# Minibinder designs against a Xenorhabdus peptidase C39 domain-containing protein

The target is a peptidase C39 domain-containing protein from Xenorhabdus, possibly a single domain of it. Its binding site is a largely hydrophobic surface of helices, strands and loops, with charged residues along one side.

Target sequence: MSDNLLAGLVLIAGYHGVNLDSQMIKQRFCDENGNVGVTQCLLAAKKNALYARVVKKKIERLKYIQLPALILNKDKSFFILLRAEEDKFLIYDIENKNTKVIDKEKFCNIYTEELLMVSSPKSQGASML

Starting 63-residue minibinder: MEELKKEFKKLMKEFNGDNDEELEKIYKSAFEYVEEIAKKSGNYNPPLLQIAAFNYFFRLRRQ

Predicted complex (target, then binder):
Amino acid sequence: MSDNLLAGLVLIAGYHGVNLDSQMIKQRFCDENGNVGVTQCLLAAKKNALYARVVKKKIERLKYIQLPALILNKDKSFFILLRAEEDKFLIYDIENKNTKVIDKEKFCNIYTEELLMVSSPKSQGASML
Amino acid sequence: MEELKKEFKKLMKEFNGDNDEELEKIYKSAFEYVEEIAKKSGNYNPPLLQIAAFNYFFRLRRQ
């Protein structure tokens, strides 16, 4: 099940001080099959005063962007990227509910070069909570 | 909360290498920040608190 994308959005929104109601989002924004994909998450974020966008970034650029962000994996799973450095990446694995450090080789094998960036007009970063 | 702290330290040792006195001070500051947020919000959400701790930690490291 791909509720993991919505779960990731809810976590990042919470980091920005925005409490998303995942059940209401599922009901209002799901597709015919009850799934909440990237398009639905973008709409839900906009309706909740979050700026969300899908961007293409090469792996070398990830250390410069605003984090946390949602990583779109090749196997269609999702991670939250917490920190990127030259040779190591800190990610939260949403499905397995654990945080791990992975090296550049492993990250390259999973990363599509696309990610969902989420920001709040008020914080533009990590100033809440 | 003690499990969250234990996991955080383990991951930061893995990410930064062996700790020193300066890193231990930063760890302590990050955990105090996260504990305050958990108390004020009244909502214990471990993944969210962990995300906040890591972001706070790395902000302190950039100083």
């Amino acid at each position: 099940m791909s509720d993991n994308l919505l779960a990731g959005l809810v976590l990042i929104a919470g980091y920005h001080g925005v409490n998303l109601d995942s059940q209401m989002i599922k009901q209002r924004f799901c597709d015919e099959n009850g799934n909440v994909g990237v398009t639905q998450c973008l709409l839900a974020a906009k309706k909740n005063a979050l700026y969300a966008r899908v961007v293409k970034k090469k792996i070398e650029r990830l250390k410069y962007i605003q984090l946390p962000a949602l990583i779109l994996n090749k196997d269609k799973s999702f991670f939250i990227l917490l920190r990127a450095e030259e040779d190591k990446f800190l990610i939260y694995d949403i499905e397995n509910k654990n945080t791990k450090v992975i090296d550049k080789e492993k990250f390259c094998n999973i990363y599509t070069e696309e990610l969902l960036m989420v920001s709040s007009p008020k914080s533009q970063g990590a100033s809440m909570l | 909360m003690e499990e969250l702290k234990k996991e955080f330290k383990k991951l930061m040792k893995e990410f930064n290498g062996d700790n020193d006195e300066e890193l231990e001070k930063i760890y302590k500051s990050a955990f105090e920040y996260v504990e305050e947020i958990a108390k004020k919000s009244g909502n214990y959400n471990p993944p969210l608190l962990q995300i906040a701790a890591f972001n706070y930690f790395f902000r302190l490291r950039r100083q």

Binder helix 1 lies against the target's strands, around Leu90 and Val101. Helix 3 runs from target Leu11 and Tyr92 past Leu82 to Arg83, while helix 2 touches the target's C-terminal tail. Every structure and binding outcome described here is computed rather than measured.

## Design 1: E14F and R61L

E14F in helix 1 and R61L in helix 3 are together predicted to impair binding. In the starting design, Glu14 rests against target Val101 and Arg61 has no stable partner. With both charges replaced by hydrophobic groups, the binder cannot be placed reliably, so there are no contacts to explain the loss. The starting design remains the current lead.

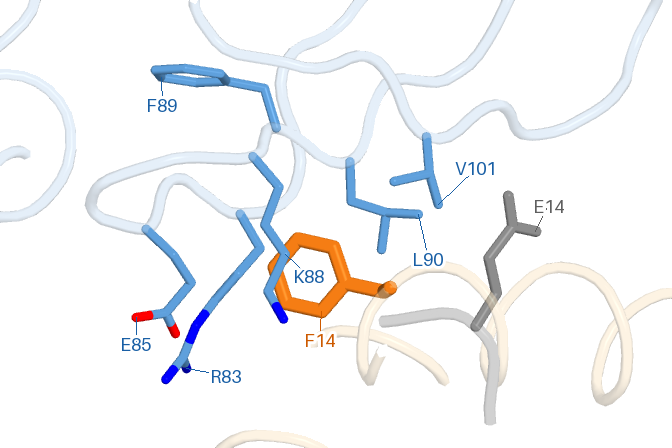
E14F near target Lys88 and Val101, with the old side chain gray, the new one orange and target residues blue. Only one of the repeated predictions is pictured each time, with dashes for its possible hydrogen bonds; some don't hold up in repeat predictions, and the text doesn't count them.

## Design 2: L48F and N55M

Computed binding goes up with L48F and N55M, both in helix 3. Asn55 touches only target Tyr15, whereas Met55 also reaches Leu67, Pro68 and Leu82, and binder Ile51 gives up Pro68. Phe48 keeps the leucine's contact with target Gly14 but loses Tyr15 and Leu129. A flexible, nonpolar methionine plausibly suits this hydrophobic patch better than an amide, though neither change is tested alone. Both carry forward.

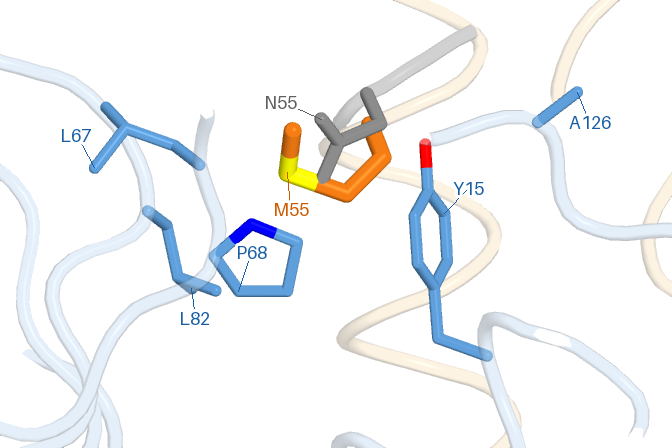
N55M among target Tyr15, Leu67, Pro68 and Leu82.

## Design 3: F15Y and Q50N

With F15Y in helix 1 and Q50N in helix 3, predicted affinity falls sharply. Tyr15 gains a hydrogen bond to target Glu85 but loses Phe89, and binder Glu14 leaves target Val101. Asn50 retains the glutamine's hydrogen bond to target Thr99. These modest shifts do not readily explain so large a drop.

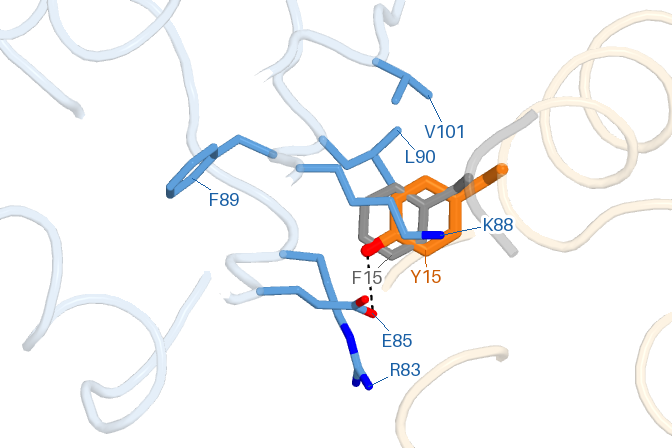
F15Y against target Glu85, Lys88, Phe89 and Leu90.

## Design 4: Q50E and F58T

The helix 3 pair Q50E and F58T makes the design far less likely to bind, by the model. In the current lead, Gln50 hydrogen-bonds to target Thr99 and Phe58 covers target Arg83 and Leu90. The variant has no dependable bound arrangement. Losing the ring, adding the charge or both could be responsible.

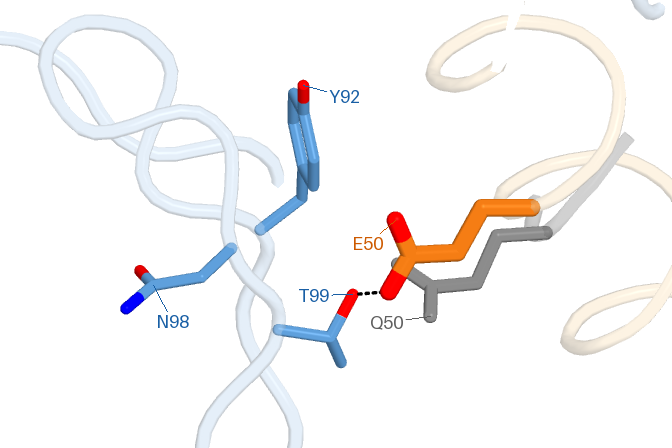
Q50E beside target Tyr92, Asn98 and Thr99.

## Design 5: A38T and R62D

Predicted affinity rises with A38T in helix 2 and R62D near the end of helix 3. Arg62 has no stable contact in the current lead, but Asp62 forms a salt bridge with target Arg83. Binder Arg61 now pairs with target Glu85, although it also approaches the like-charged Arg83. Position 38 stays off the interface, making charge pairing the likelier explanation. Both changes are kept.

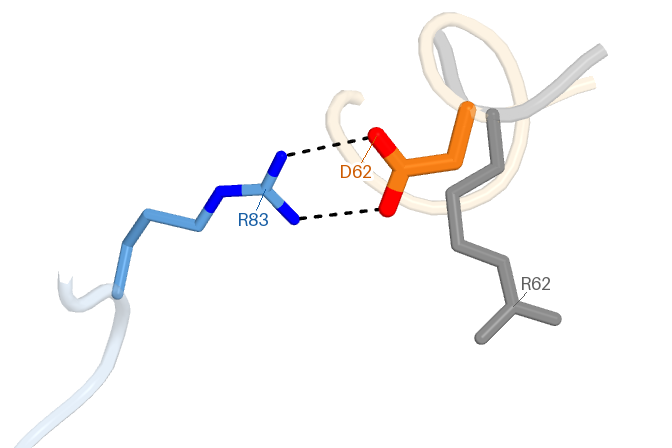
R62D next to target Arg83.

## Design 6: R61N and D62E

The design carrying R61N and D62E is inferior by the score. Glu62 preserves the salt bridge to target Arg83, while Asn61 loses both the attraction to target Glu85 and the repulsion from Arg83. The lost bridge may outweigh that relief, or the longer acid may fit less well.

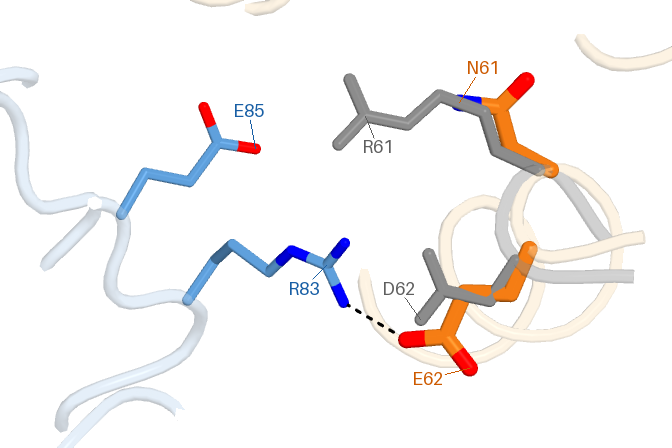
D62E and R61N with target Arg83 and Glu85.

## Design 7: N16R and F58W

Computed binding goes down when N16R in helix 1 accompanies F58W. Neither residue at position 16 engages the target. Trp58 stays on target Arg83 but loses Leu90, and the bridge from binder Arg61 to target Glu85 disappears. The larger ring may sit awkwardly and disturb this end of helix 3.

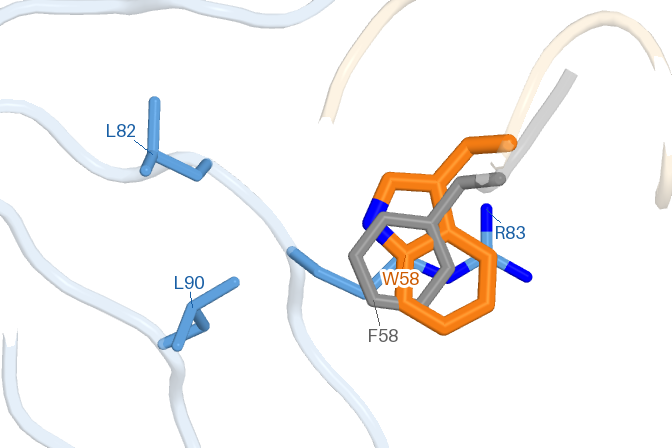
F58W near target Leu82, Arg83 and Leu90.

## Design 8: F58V

F58V alone is predicted to impair binding severely. Phe58 lies across target Arg83 and Leu90, and with valine the model finds no convincing placement for the binder. A short, branched side chain probably cannot span that surface. This suggests that the similarly shaped threonine contributes to the loss in design 4.

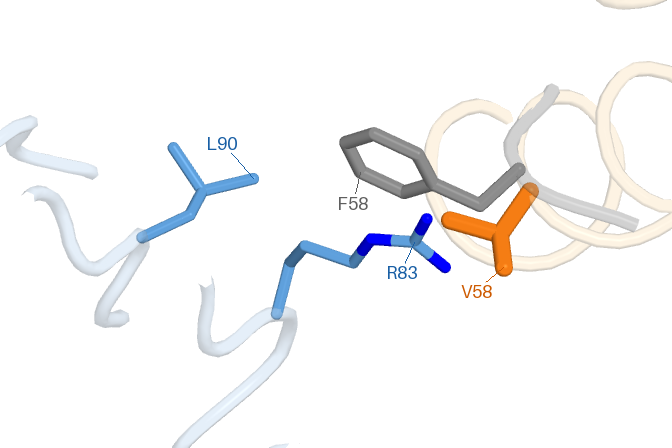
F58V overlaid on the earlier design's pose, beside target Arg83 and Leu90.

## Design 9: E14I and Y33M

E14I with Y33M leaves predicted affinity about the same. Ile14 touches target Val101 as the glutamate does, while Met33 in helix 2 loses the tyrosine's contact with target Leu129. That contact with the tail seems dispensable, unless the changes offset each other. Neither is kept.

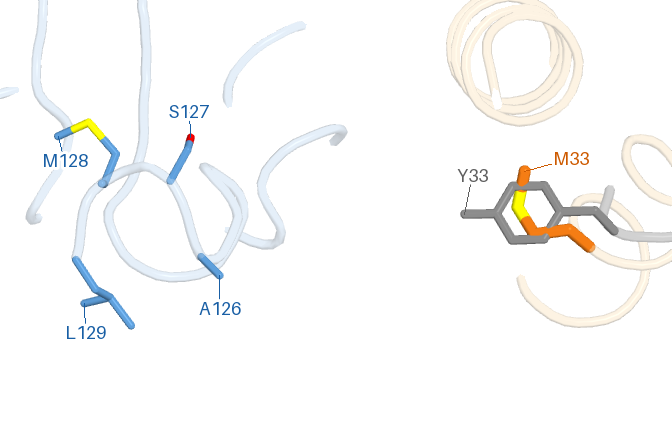
Y33M by the target tail, Ala126 to Leu129.

## Design 10: P47I and D62Y

P47I and D62Y, at opposite ends of helix 3, send computed binding steeply down. Ile47 meets the same target residues as proline, Leu11 and Tyr92. Tyr62 leans on target Arg83 without a salt bridge, and binder Arg61 loses its bridge to target Glu85. Lost charge pairing is a plausible cause, though replacing proline could also alter the start of the helix.

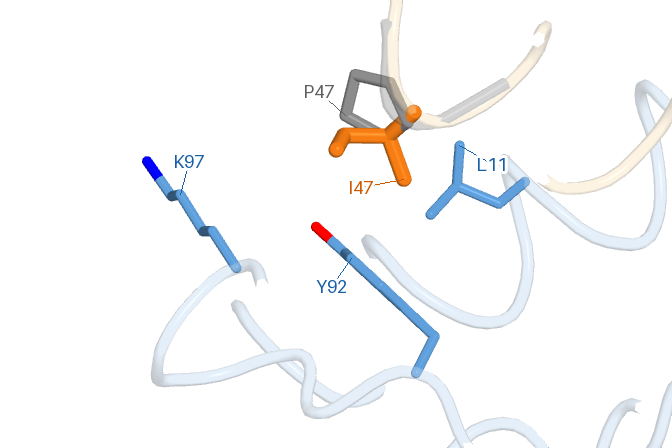
P47I near target Leu11, Tyr92 and Lys97.

## Design 11: L11D and I37A

With L11D in helix 1 and I37A in helix 2, the design is less likely to bind, by the model. Asp11 trades nonpolar contact with target Thr99 for a hydrogen bond, and Ala37 still reaches target Leu129. The bond may not repay the cost of stripping water from a carboxylate, and alanine offers less packing surface.

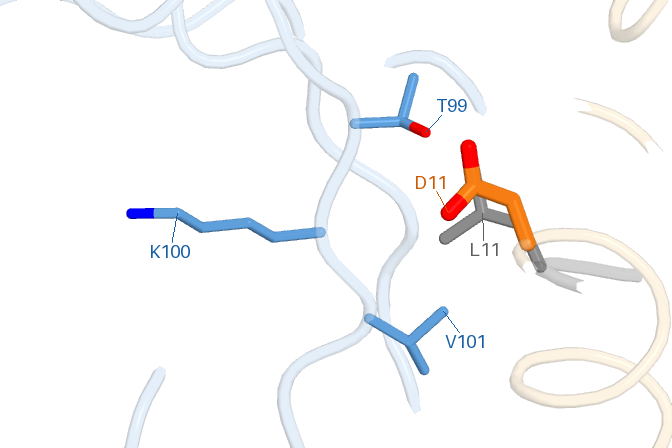
L11D alongside target Thr99, Lys100 and Val101.

## Design 12: Q50E and F54A

Combining Q50E and F54A, a turn apart in helix 3, gives a design superior by the score. Glu50 keeps the hydrogen bond to target Thr99. Phe54 presses on target Leu82, Leu90 and Thr99, whereas Ala54 only grazes the leucines. Meanwhile binder Leu11 gains target Leu90, Lys100 and Val101, so removing the ring may let helix 1 settle closer. Both changes enter the current lead, and Glu50 is evidently tolerated in this setting.

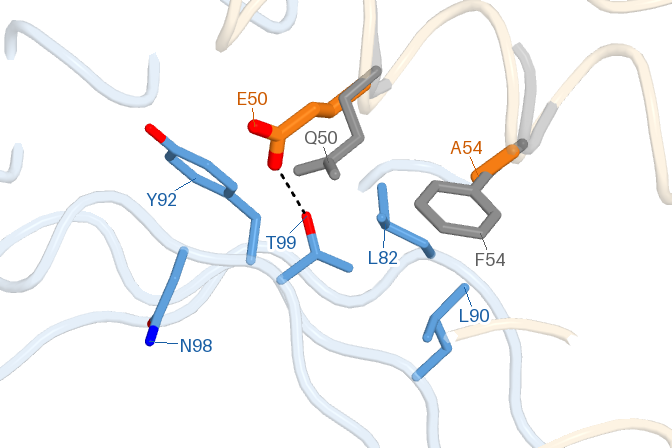
F54A and Q50E with target Leu82, Leu90, Tyr92 and Thr99.

## Design 13: E14F

On its own, E14F leaves computed binding essentially unchanged. Phe14 retains the contact with target Val101, and binder Glu50 adds a hydrogen bond to the backbone of target Thr99, without evident benefit. This casts suspicion on R61L in design 1, although the surrounding sequence differs. Glu14 stays.

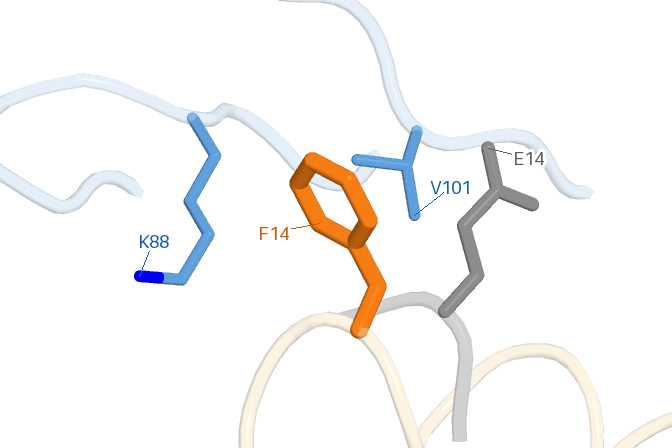
E14F beside target Lys88 and Val101.

## Design 14: I51Y

Predicted affinity falls a long way with I51Y in helix 3. Ile51 nestles against target Leu11 and Leu82, in the hydrophobic middle of the site, and the variant yields no trustworthy complex. Tyrosine is probably too bulky for this space, or its hydroxyl too polar.

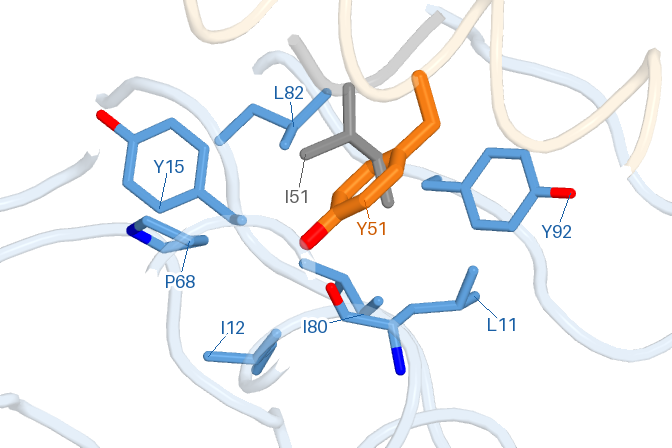
I51Y among target Leu11, Tyr15, Ile80, Leu82 and Tyr92.

## Design 15: E14L

E14L is roughly level with the current lead by the score and is not adopted. Where Glu14 rests on target Val101, Leu14 merely brushes it and Lys88. As with isoleucine and phenylalanine, extra hydrophobicity here appears to add nothing.

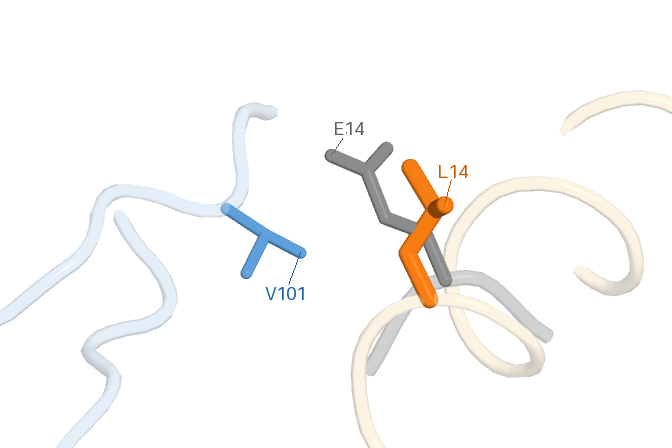
E14L next to target Val101.

## Design 16: L11I

L11I is predicted to improve binding and joins the current lead. Binder Leu11 touches target Leu90, Thr99, Lys100 and Val101, while Ile11 keeps only Thr99. Elsewhere, binder Glu50 gains target Tyr92 and binder Tyr33 loses target Met128. The gain belongs to this single change, but the contacts do not clearly explain it.

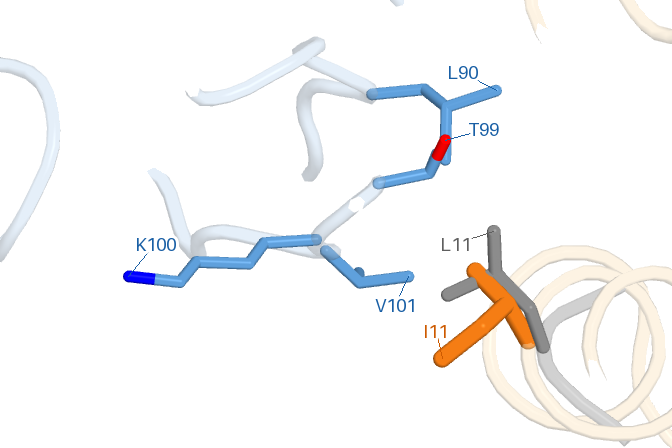
L11I against target Leu90, Thr99, Lys100 and Val101.

## Design 17: P47A and A54F

Computed binding goes down with P47A and the reversion A54F. Ala47 keeps the proline's contacts with target Leu11 and Tyr92, and Phe54 again lies firmly on target Leu82, Leu90 and Thr99. A loss despite added contact fits a preference for a small residue at position 54, though removing proline may also matter.

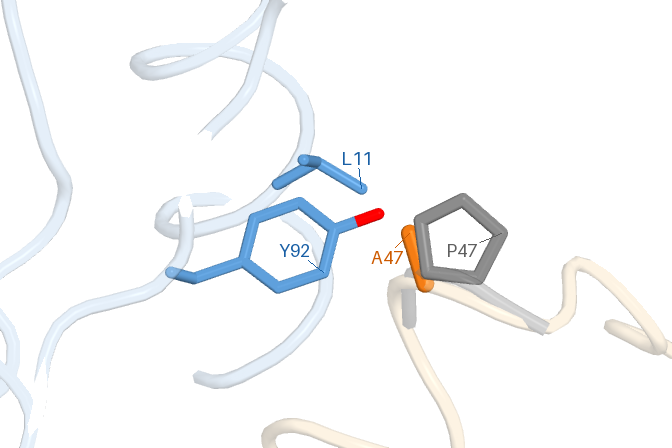
P47A beside target Leu11 and Tyr92.

## Design 18: E14F and A54F

Pairing E14F with A54F makes the design far inferior by the score. Phe14 stays on target Val101 and Phe54 regains its packing, but binder Phe15 loses target Phe89 and binder Glu50 loses target Tyr92. Since E14F alone is neutral in design 13, the ring at position 54 is the likelier burden, perhaps aggravated by the combination.

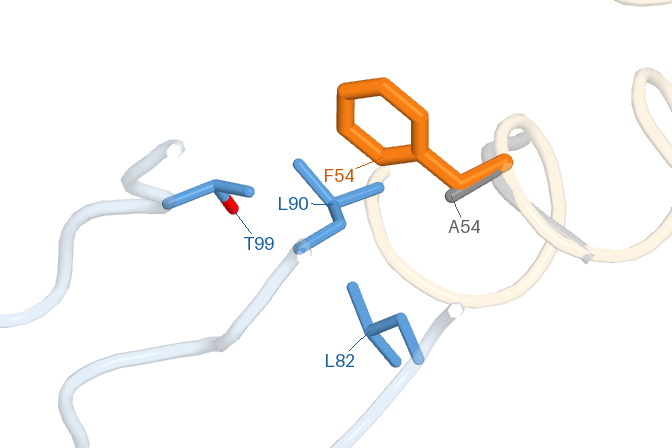
A54F facing target Leu82, Leu90 and Thr99.

## Design 19: F15M and F58Y

Predicted affinity holds about steady with F15M and F58Y. Met15 covers the same target residues as phenylalanine, while the backbone hydrogen bond to target Lys88 passes to binder Glu14. Tyr58 keeps target Arg83 but loses Leu90, which binder Met12 picks up. Neighbouring residues may be compensating. Neither change is kept.

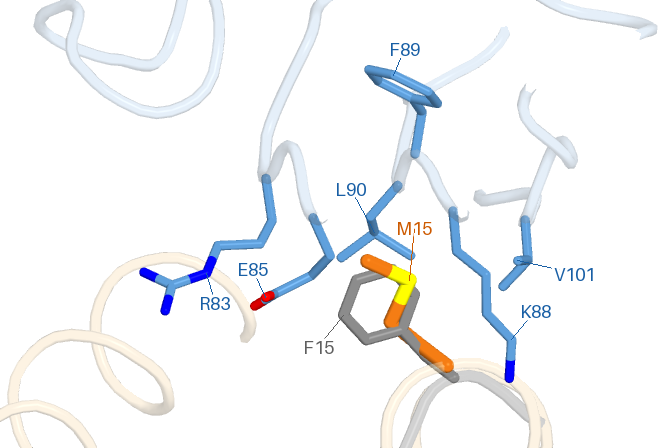
F15M against target Arg83, Glu85, Lys88, Phe89, Leu90 and Val101.

## The resulting binder

Design 16 is the best overall, with predicted binding far above that of the start. It carries L11I, A38T, L48F, Q50E, F54A, N55M and R62D, and its interface is modelled with confidence.

Final sequence: MEELKKEFKKIMKEFNGDNDEELEKIYKSAFEYVEEITKKSGNYNPPFLEIAAAMYFFRLRDQ

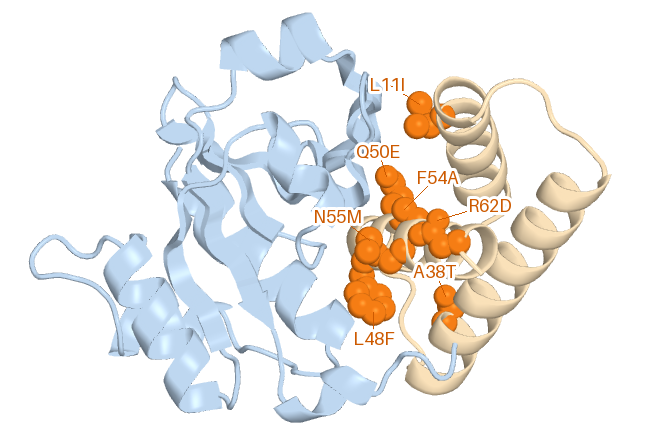
The whole final complex, with the target pale blue, the binder pale orange and side chains that differ from the start as orange spheres.

## What this target wants from a binder

The predictions favor a helix 3 with nonpolar side chains sized to the site. Pro47 and Ile51 meet target Leu11 and Tyr92, Phe48 sits on target Gly14, Met55 reaches the patch around target Tyr15 and Pro68, and an aromatic ring at position 58 covers target Arg83 and Leu90. Between them, a small Ala54 is favored together with Glu50, which hydrogen-bonds to target Thr99. At the helix end, the preferred charges are complementary: Asp62 for target Arg83 and Arg61 for target Glu85.

On helix 1, the predictions favor isoleucine over leucine at position 11 and a large hydrophobic residue at position 15, either phenylalanine or, alongside Tyr58, methionine. Position 14 gains nothing from the hydrophobic replacements tried.

The clearest things to avoid are valine at binder position 58 and tyrosine at 51. Paired changes also argue, less directly, against tryptophan or threonine at 58, phenylalanine at 54, aspartate at 11, Tyr15 with Asn50, replacing Pro47 and giving up the salt bridges.